The starting design was an 84-residue minibinder modelled against immunity protein 50 of a polymorphic toxin system from Gammaproteobacteria, possibly represented here by a single domain. All structures and outcomes were computed, and none was tested by experiment.

Starting design: MTTILDIAVPSPDTGDLVRLTLVVERLDDGKFLTVYLNDADGQRLVALLQRRPGAPPGDWRPYHRDNTIPDEVLAAAIRAADRV

Target: MKFDNRYIIEIGSLIIQSDDLTTEDWDSVSIIFDVGEGHVANSGFIYLGNDVEPCIAEIDDEPVAIDNKVIEFREHIESVSGHKFKQLLVQIERGSGKIKIDFEFDNHERWKITPSNINEIKGYLKPNFD

The two are predicted to dock like this:
Amino acid sequence: MKFDNRYIIEIGSLIIQSDDLTTEDWDSVSIIFDVGEGHVANSGFIYLGNDVEPCIAEIDDEPVAIDNKVIEFREHIESVSGHKFKQLLVQIERGSGKIKIDFEFDNHERWKITPSNINEIKGYLKPNFD
Amino acid sequence: MTTILDIAVPSPDTGDLVRLTLVVERLDDGKFLTVYLNDADGQRLVALLQRRPGAPPGDWRPYHRDNTIPDEVLAAAIRAADRV
Repeated sequence: MKFDNRYIIEIGSLIIQSDDLTTEDWDSVSIIFDVGEGHVANSGFIYLGNDVEPCIAEIDDEPVAIDNKVIEFREHIESVSGHKFKQLLVQIERGSGKIKIDFEFDNHERWKITPSNINEIKGYLKPNFD
Repeated sequence: MTTILDIAVPSPDTGDLVRLTLVVERLDDGKFLTVYLNDADGQRLVALLQRRPGAPPGDWRPYHRDNTIPDEVLAAAIRAADRV
């Protein structure tokens, strides 16, 4: 799929400026955006060594700025592919600056974090850049 | 422990007051707090929070947050859950 990479650069830049990622130490992060009719949710984890902590991508003065950029990206992806993603997974490694994205177009439950799956999914979503 | 909150909020589309029912639950011996929104279409998880060991009361860290729930509504849900 061919799309404008500036969206990914901007989303990644906003994520690393979020409150959790600017106030805590981290090796990597996984952020999931759930995009539905009339709502956006974000969820995720910070990884540091063997430790896993909660994380959401919010900037204190603009708590929905990142979510809104994801909506713009979704419109762009629809314009070039004809499809709207239901989930977007963004993974960032701090040391290398690498960013990886994955789209889910069909299953809105694929990366959803719930009380029943949280202990398993945090390992499943641990970023692997090599 | 489960707490139910009924809140009227303006619809972003029309400005008409919409009644929201929130179901707030403390799980796993008080470590997790879930906030569900119940509406005509069903139940949606709008917040999932964790309390770190040794954290002061009211110090909840989110794993999940839906952008349709205003900060004041979420704060009210947390306060309701902290009443034991």

The binder's fifth strand paired with a target strand, through backbone hydrogen bonds from binder Y63 to target G44 and from binder R65 to target N42. In the following loop, binder D66 and N67 hydrogen-bonded to target H39 and V40, respectively. Binder L27, F32, T34 and L48 covered a largely nonpolar patch formed by target I113, T114, P115 and I118. Binder R52 and R61 both formed salt bridges with target E24, and R52 also reached target E53. This design served as the initial lead.

The first variant changed L to I at position 27 and L to M at position 45, and ranked about level with the current lead. Isoleucine packed against target P115 as leucine had, while M45, on the fourth strand, only grazed the target. Binder D66 and N67 lost some contacts without apparent cost. Neither mutation was kept.

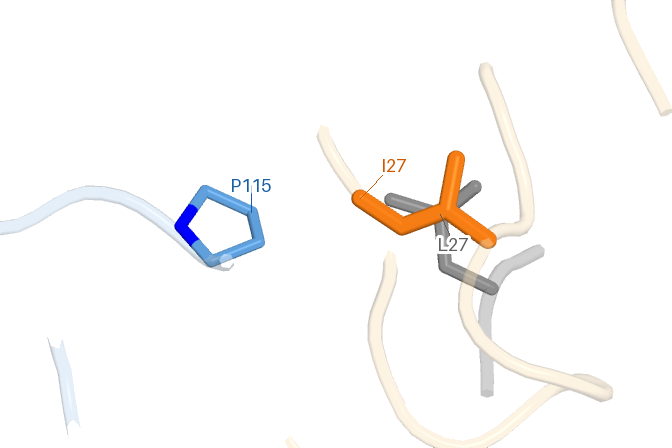
L to I at position 27 beside target P115, with the old side chain gray, the new one orange and target residues blue. Here and below, any dashes link polar atoms that lie close in one sampled model; the discussion ignores those that don't recur across predictions.

With L to H at position 48 and Y to S at position 63, predicted binding was weaker. H48 retained target P115 but lost I113 and T114. S63 preserved the strand pairing but no longer reached target F45 or I118. Binder L27, F32 and T34 also lost their packing, so poorer coverage of the nonpolar patch may explain the decline.

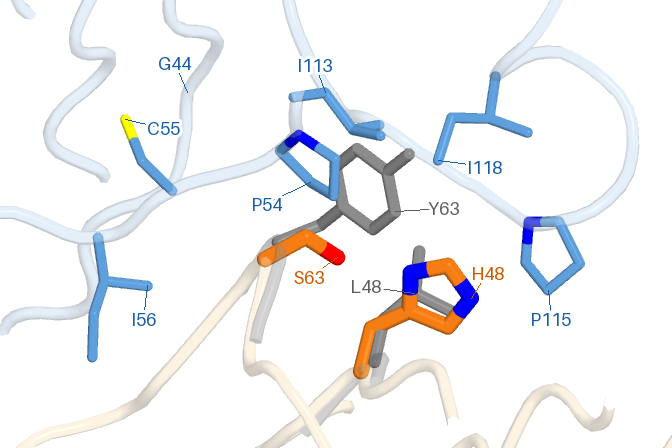
Y to S at position 63 and L to H at position 48, with target G44, P54, I113, P115 and I118.

Changing L to M at position 27 and R to K at position 44 made the design much less likely to bind, by the model. No reliable pose was obtained. Binder L27 had rested on target P115 and binder R44 on target H39, but these contacts do not explain why such conservative changes cost so much.

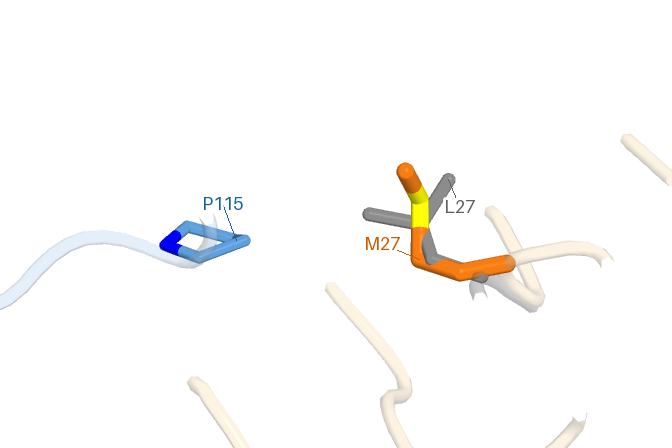
L to M at position 27, beside target P115.

A variant with Y to F at position 63 and R to P at position 65 ranked far lower and could not be placed with confidence. Both positions lay in the pairing strand. Proline has no backbone NH and fits poorly in a sheet, so it probably disrupted the pairing with target N42, although it was not tested alone.

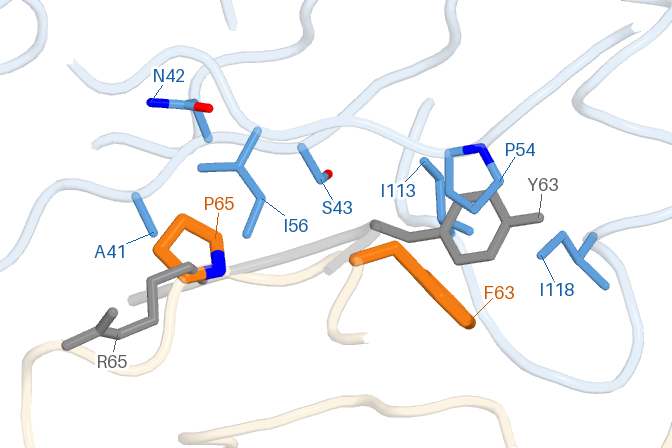
Y to F at position 63 and R to P at position 65, near target N42, P54, I56 and I118.

When T to F at position 34 was combined with R to Y at position 65, the modelled interface deteriorated. F34, on the third strand, extended its packing from target P115 to I113 and T114, but binder L27 and L48 lost contacts there, suggesting that the ring displaced its neighbours. Y65 kept the contacts with target N42 and I56 while giving up a positive charge near target E58.

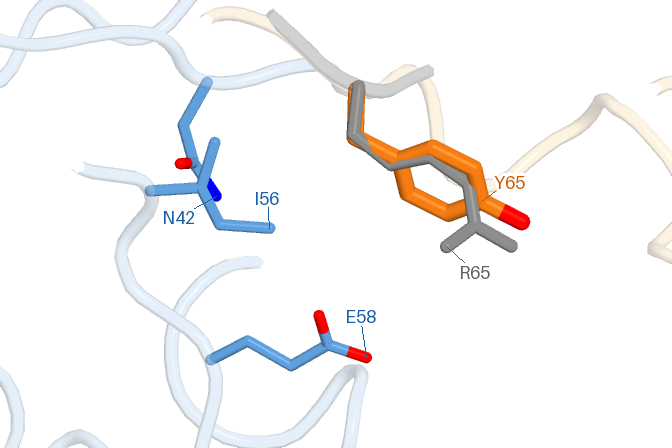
R to Y at position 65, with target N42, I56 and E58.

Predicted affinity fell sharply with D to H at position 66 and N to K at position 67. The model found no dependable arrangement of the complex. The original loop residues had hydrogen-bonded to target H39 and V40, and their bulkier replacements may have been unable to fit at the end of the paired strands.

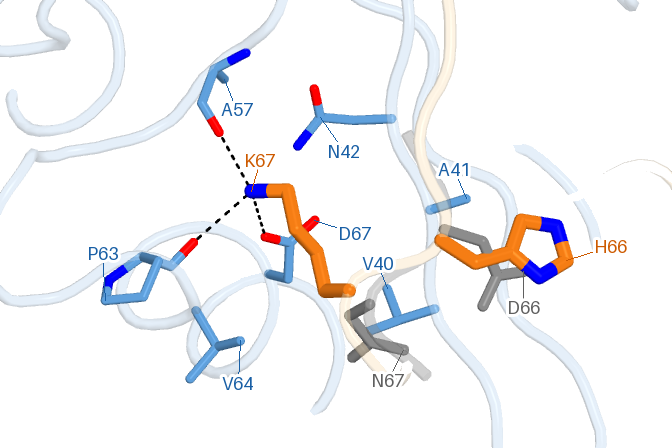
D to H at position 66 and N to K at position 67, near target V40, A41, N42 and D67.

The pairing of R to Q at position 52 with Y to F at position 63 ranked lower. Neutral Q52 gave up the salt bridges to target E24 and E53, a plausible cost beside this acidic surface. F63 still packed on target P54 and I118 and gained I113, but lost F45 and the backbone bond to target G44.

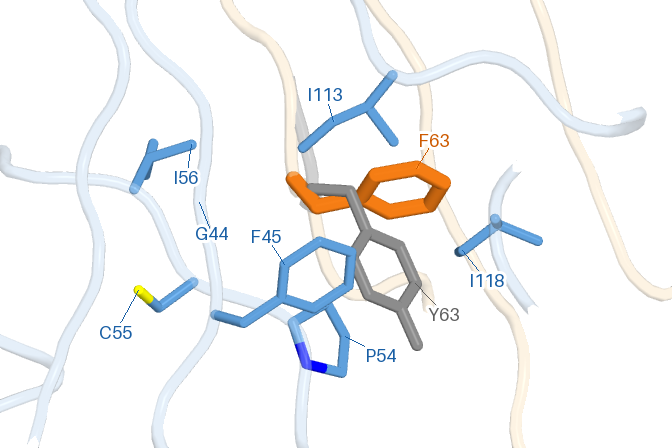
Y to F at position 63, with target G44, F45, P54, I113 and I118.

After L to Q at position 48 and R to K at position 65, predicted binding was much stronger. K65 kept the backbone bond to target N42 and the packing on I56, and added a salt bridge to target E58, which the shorter lysine may be better placed to reach. Q48 only brushed the patch that leucine had packed against. Meanwhile, binder E25 and F32 gained contact with target P115, and binder D29 hydrogen-bonded to target N119. Either mutation could have driven the gain, and both were carried forward in what became the current lead.

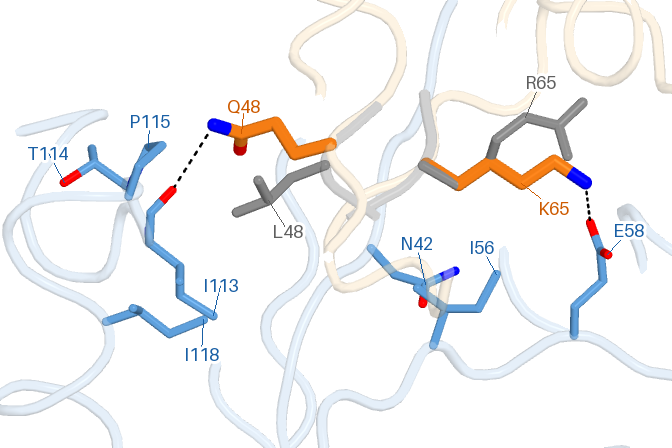
R to K at position 65 and L to Q at position 48, with target N42, I56, E58, I113 and P115.

Introducing D to R at position 29 and K to V at position 65 gave a design that ranked far lower, with no trustworthy pose. Valine cannot form the salt bridge to target E58. Arginine replaced the loop residue that had bonded to target N119 and would bring positive charge near target K122. Either change may have contributed.

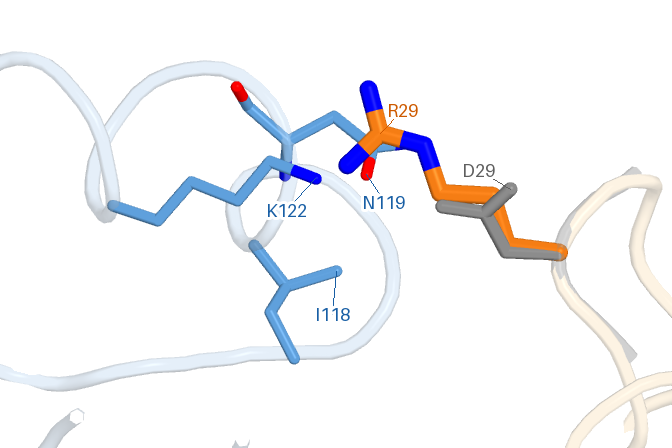
D to R at position 29, laid onto the earlier design's pose, with target I118, N119 and K122.

Predicted affinity was essentially unchanged by Y to F at position 63 together with N to S at position 67. F63 kept the backbone bond to target G44 and extended its packing to T114 and P115, suggesting that the hydroxyl was dispensable. S67 retained the bonds to target V40 and added one to target D67, while binder D66 lost its contacts with target H39 and A41. The current lead was retained.

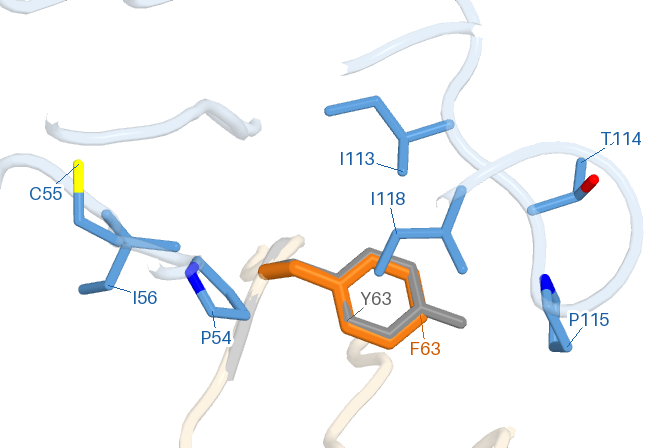
Y to F at position 63, with target P54, I113, T114, P115 and I118.

The modelled interface deteriorated markedly with F to V at position 32 and H to L at position 64. The smaller V32 touched target P115 but not I118, and binder L27 and D29 lost their contacts nearby, which may indicate that the ring had supported this side of the interface. L64 packed on target A41 and S43 as histidine had, though its side chain cannot hydrogen-bond.

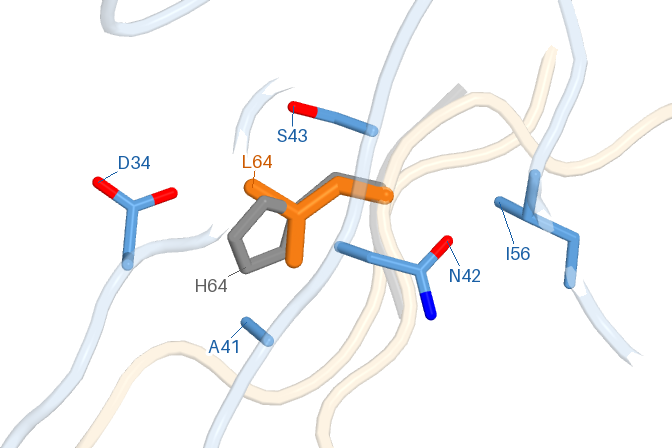
H to L at position 64, with target D34, A41 and S43.

A variant carrying D to L at position 29 and Y to F at position 63 was about as likely to bind as the current lead, by the model. L29 exchanged the hydrogen bond to target N119 for packing, suggesting that this bond mattered little. F63 shifted toward target T114 and P115, losing P54 and the bond to G44. Neither mutation was adopted.

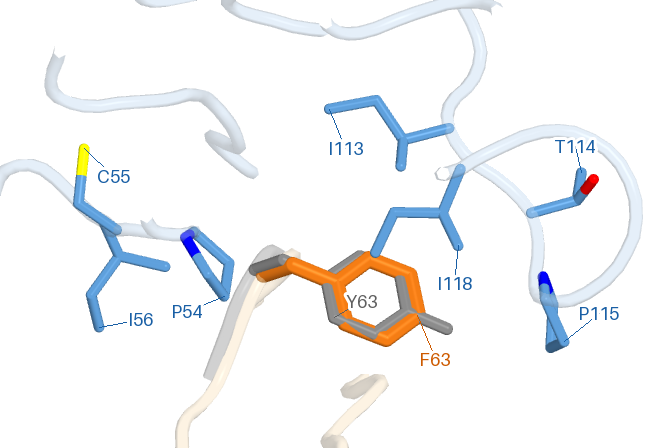
Y to F at position 63, near target P54, T114, P115 and I118.

Mutating L to W at position 45 and Q to I at position 50 left the ranking much the same. The large W45 ring packed on target K112, which leucine had only skimmed, and I50 stayed in marginal contact with target P54. Extra nonpolar surface on the fourth strand appeared to add little, and the current lead stood.

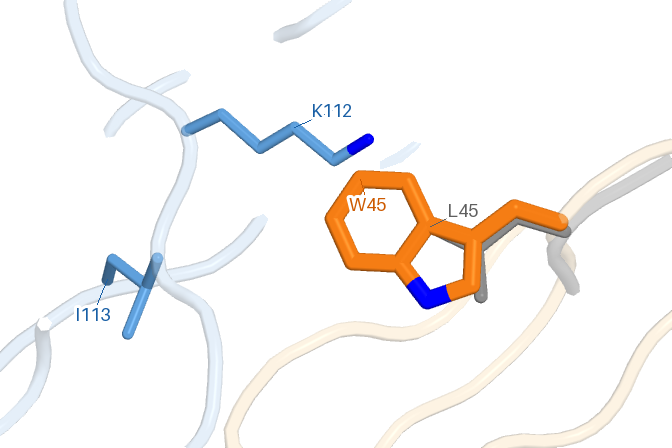
L to W at position 45, with target K112 and I113.

With D to S at position 29 and R to E at position 79, predicted affinity rose. S29 gave up the hydrogen bond to target N119, and helix position 79 had no persistent target contact before or after. Elsewhere, binder D66 released target H39 and A41, while binder N67 bonded to the backbone of target A57 and P63 and packed on E58. This rearrangement may underlie the gain, but the contacts do not show how either mutation caused it. Both were kept, making this variant the current lead.

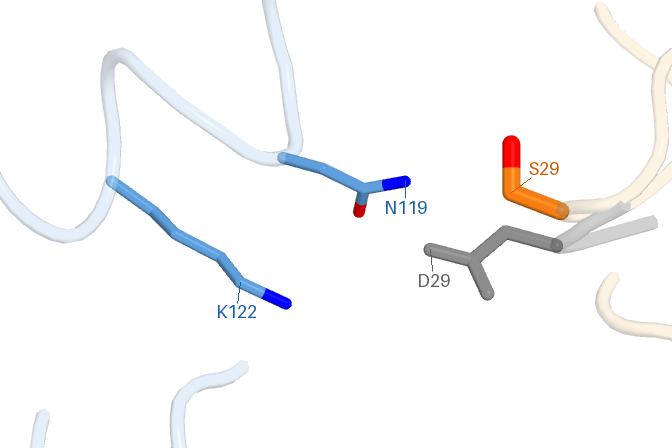
D to S at position 29, with target N119 and K122.

Returning S to D at position 29 while changing R to F at position 44 gave weaker predicted binding. D29 recovered its bond to target N119, but F44 lost arginine's packing on target H39. Binder D66 returned to H39, and binder N67 let go of target A57, E58 and P63, consistent with that loop arrangement having been useful.

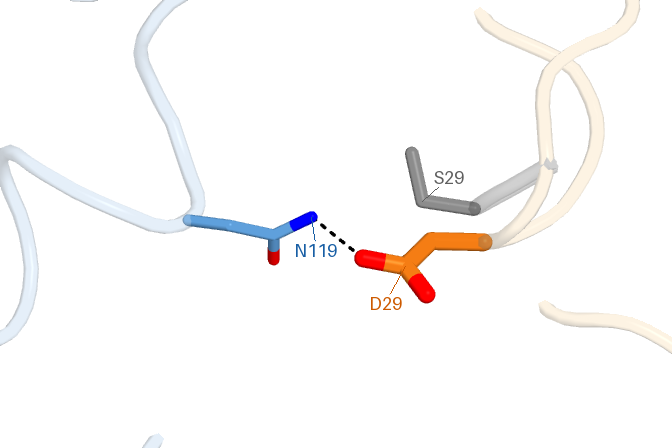
S to D at position 29, beside target N119.

The design with E to F at position 25 and Q to A at position 50 ranked much lower. F25, on the second strand, packed more closely on target P115, whereas A50 lost glutamine's light contact with target P54 and I118. Binder R61 lost a salt bridge to target D20, and binder N67 withdrew from target A57 and E58. These indirect losses may have outweighed the added packing.

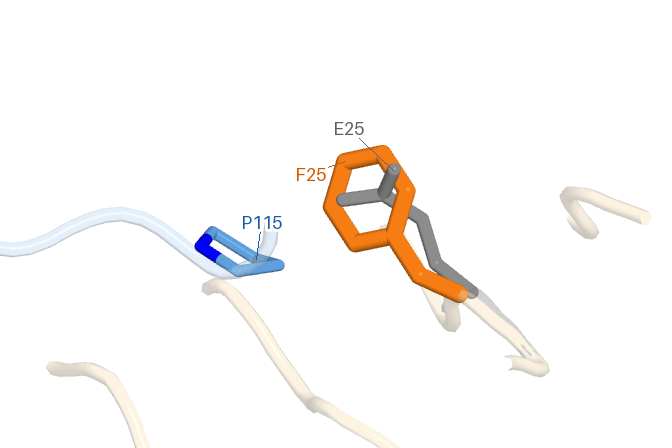
E to F at position 25, beside target P115.

Predicted affinity fell with Q to M at position 50 and H to N at position 64. M50 packed more firmly on target P54, while N64 kept target S43 but lost A41. Asparagine may cover the target strand less well than the histidine ring, though the two effects were not separated.

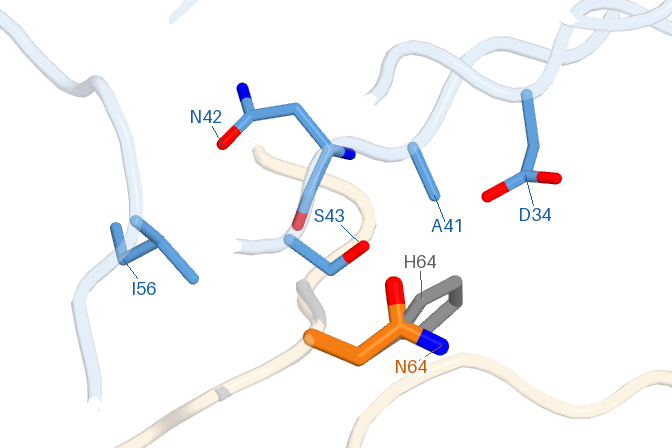
H to N at position 64, with target A41, N42 and S43.

Substituting Q to D at position 50 and H to R at position 64 made binding far less likely, by the model. R64 gained a salt bridge to target D34, and D50 remained at the fringe of target P54. However, binder Y63 lost its backbone bond to target G44, and binder R61 traded target D20 for E53. The new charges may have distorted the fit along the paired strands.

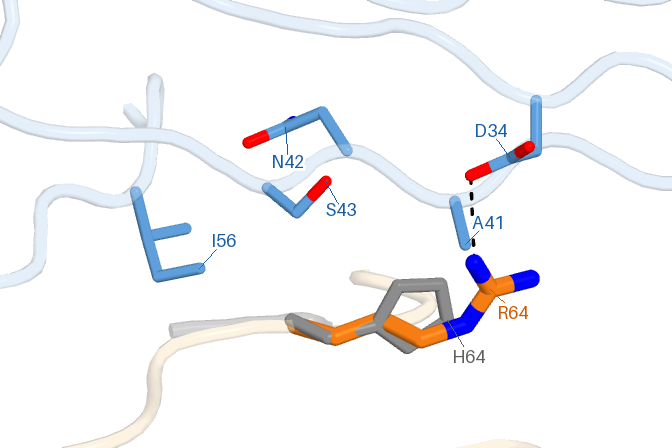
H to R at position 64, with target D34, A41 and S43.

With Y to E at position 63 and N to S at position 67, predicted binding was far weaker, and the pose was too uncertain to interpret. Glutamate would put a charge where the ring had packed against target P54, I113 and I118. It is the likelier cause because S67 had been tolerated earlier, although that was before binder N67 acquired its bonds to target A57 and P63.

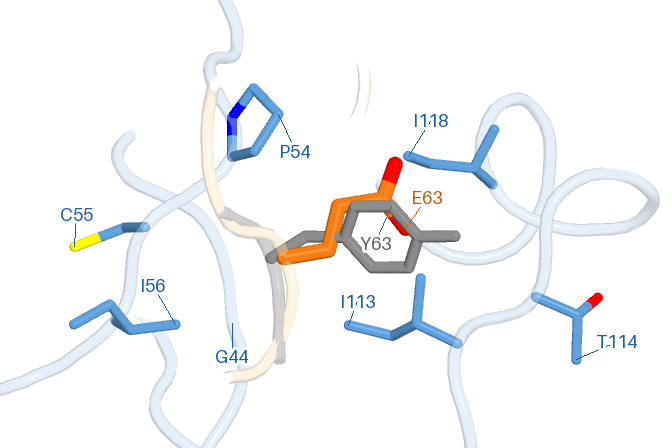
Y to E at position 63, laid onto the earlier design's pose, with target G44, P54, I113 and I118.

The best design overall carried D to S at position 29, L to Q at position 48, R to K at position 65 and R to E at position 79. It ranked far higher than the starting design, and its interface was predicted with confidence, although binder D71 lay close to the like-charged target E58.

Final design: MTTILDIAVPSPDTGDLVRLTLVVERLDSGKFLTVYLNDADGQRLVAQLQRRPGAPPGDWRPYHKDNTIPDEVLAAAIEAADRV

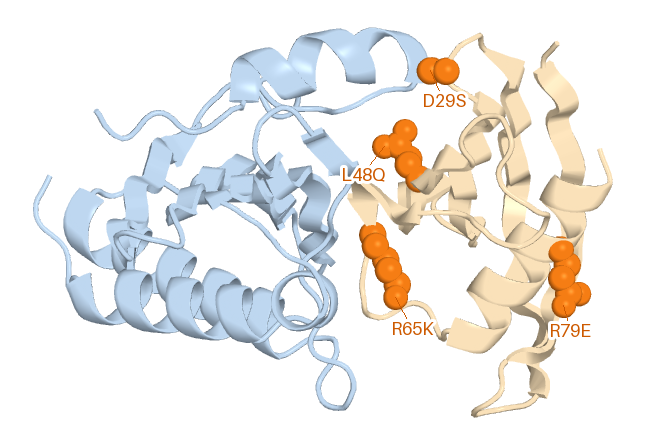
The final complex, with the target pale blue, the binder pale orange and side chains that differ from the start as orange spheres.

For this target, the predictions favor a binder strand that pairs with target N42 and G44. Along it, they favor an aromatic ring at binder position 63 against target P54, I113 and I118, histidine at 64 over target A41 and S43, and lysine at 65 beside target E58. Arginines at binder positions 52 and 61 suit the acidic target residues D20, E24 and E53, and arginine at 44 rests on target H39. Binder L27 and F32 cover the nonpolar patch around target P115, while a small polar residue at 67 can hydrogen-bond to the target backbone. The preferred design also had glutamine at 48 and serine at 29, neither in close contact with the target.

Because mutations were made in pairs, these individual preferences remain inferences. The predictions argue against proline in the pairing strand, a small or charged residue at binder position 63, loss of the positive charges at 52 and 65, bulkier residues at 66 and 67, and additional rings crowded against target P115. They also disfavor gaining a new contact at the expense of the existing ones around it.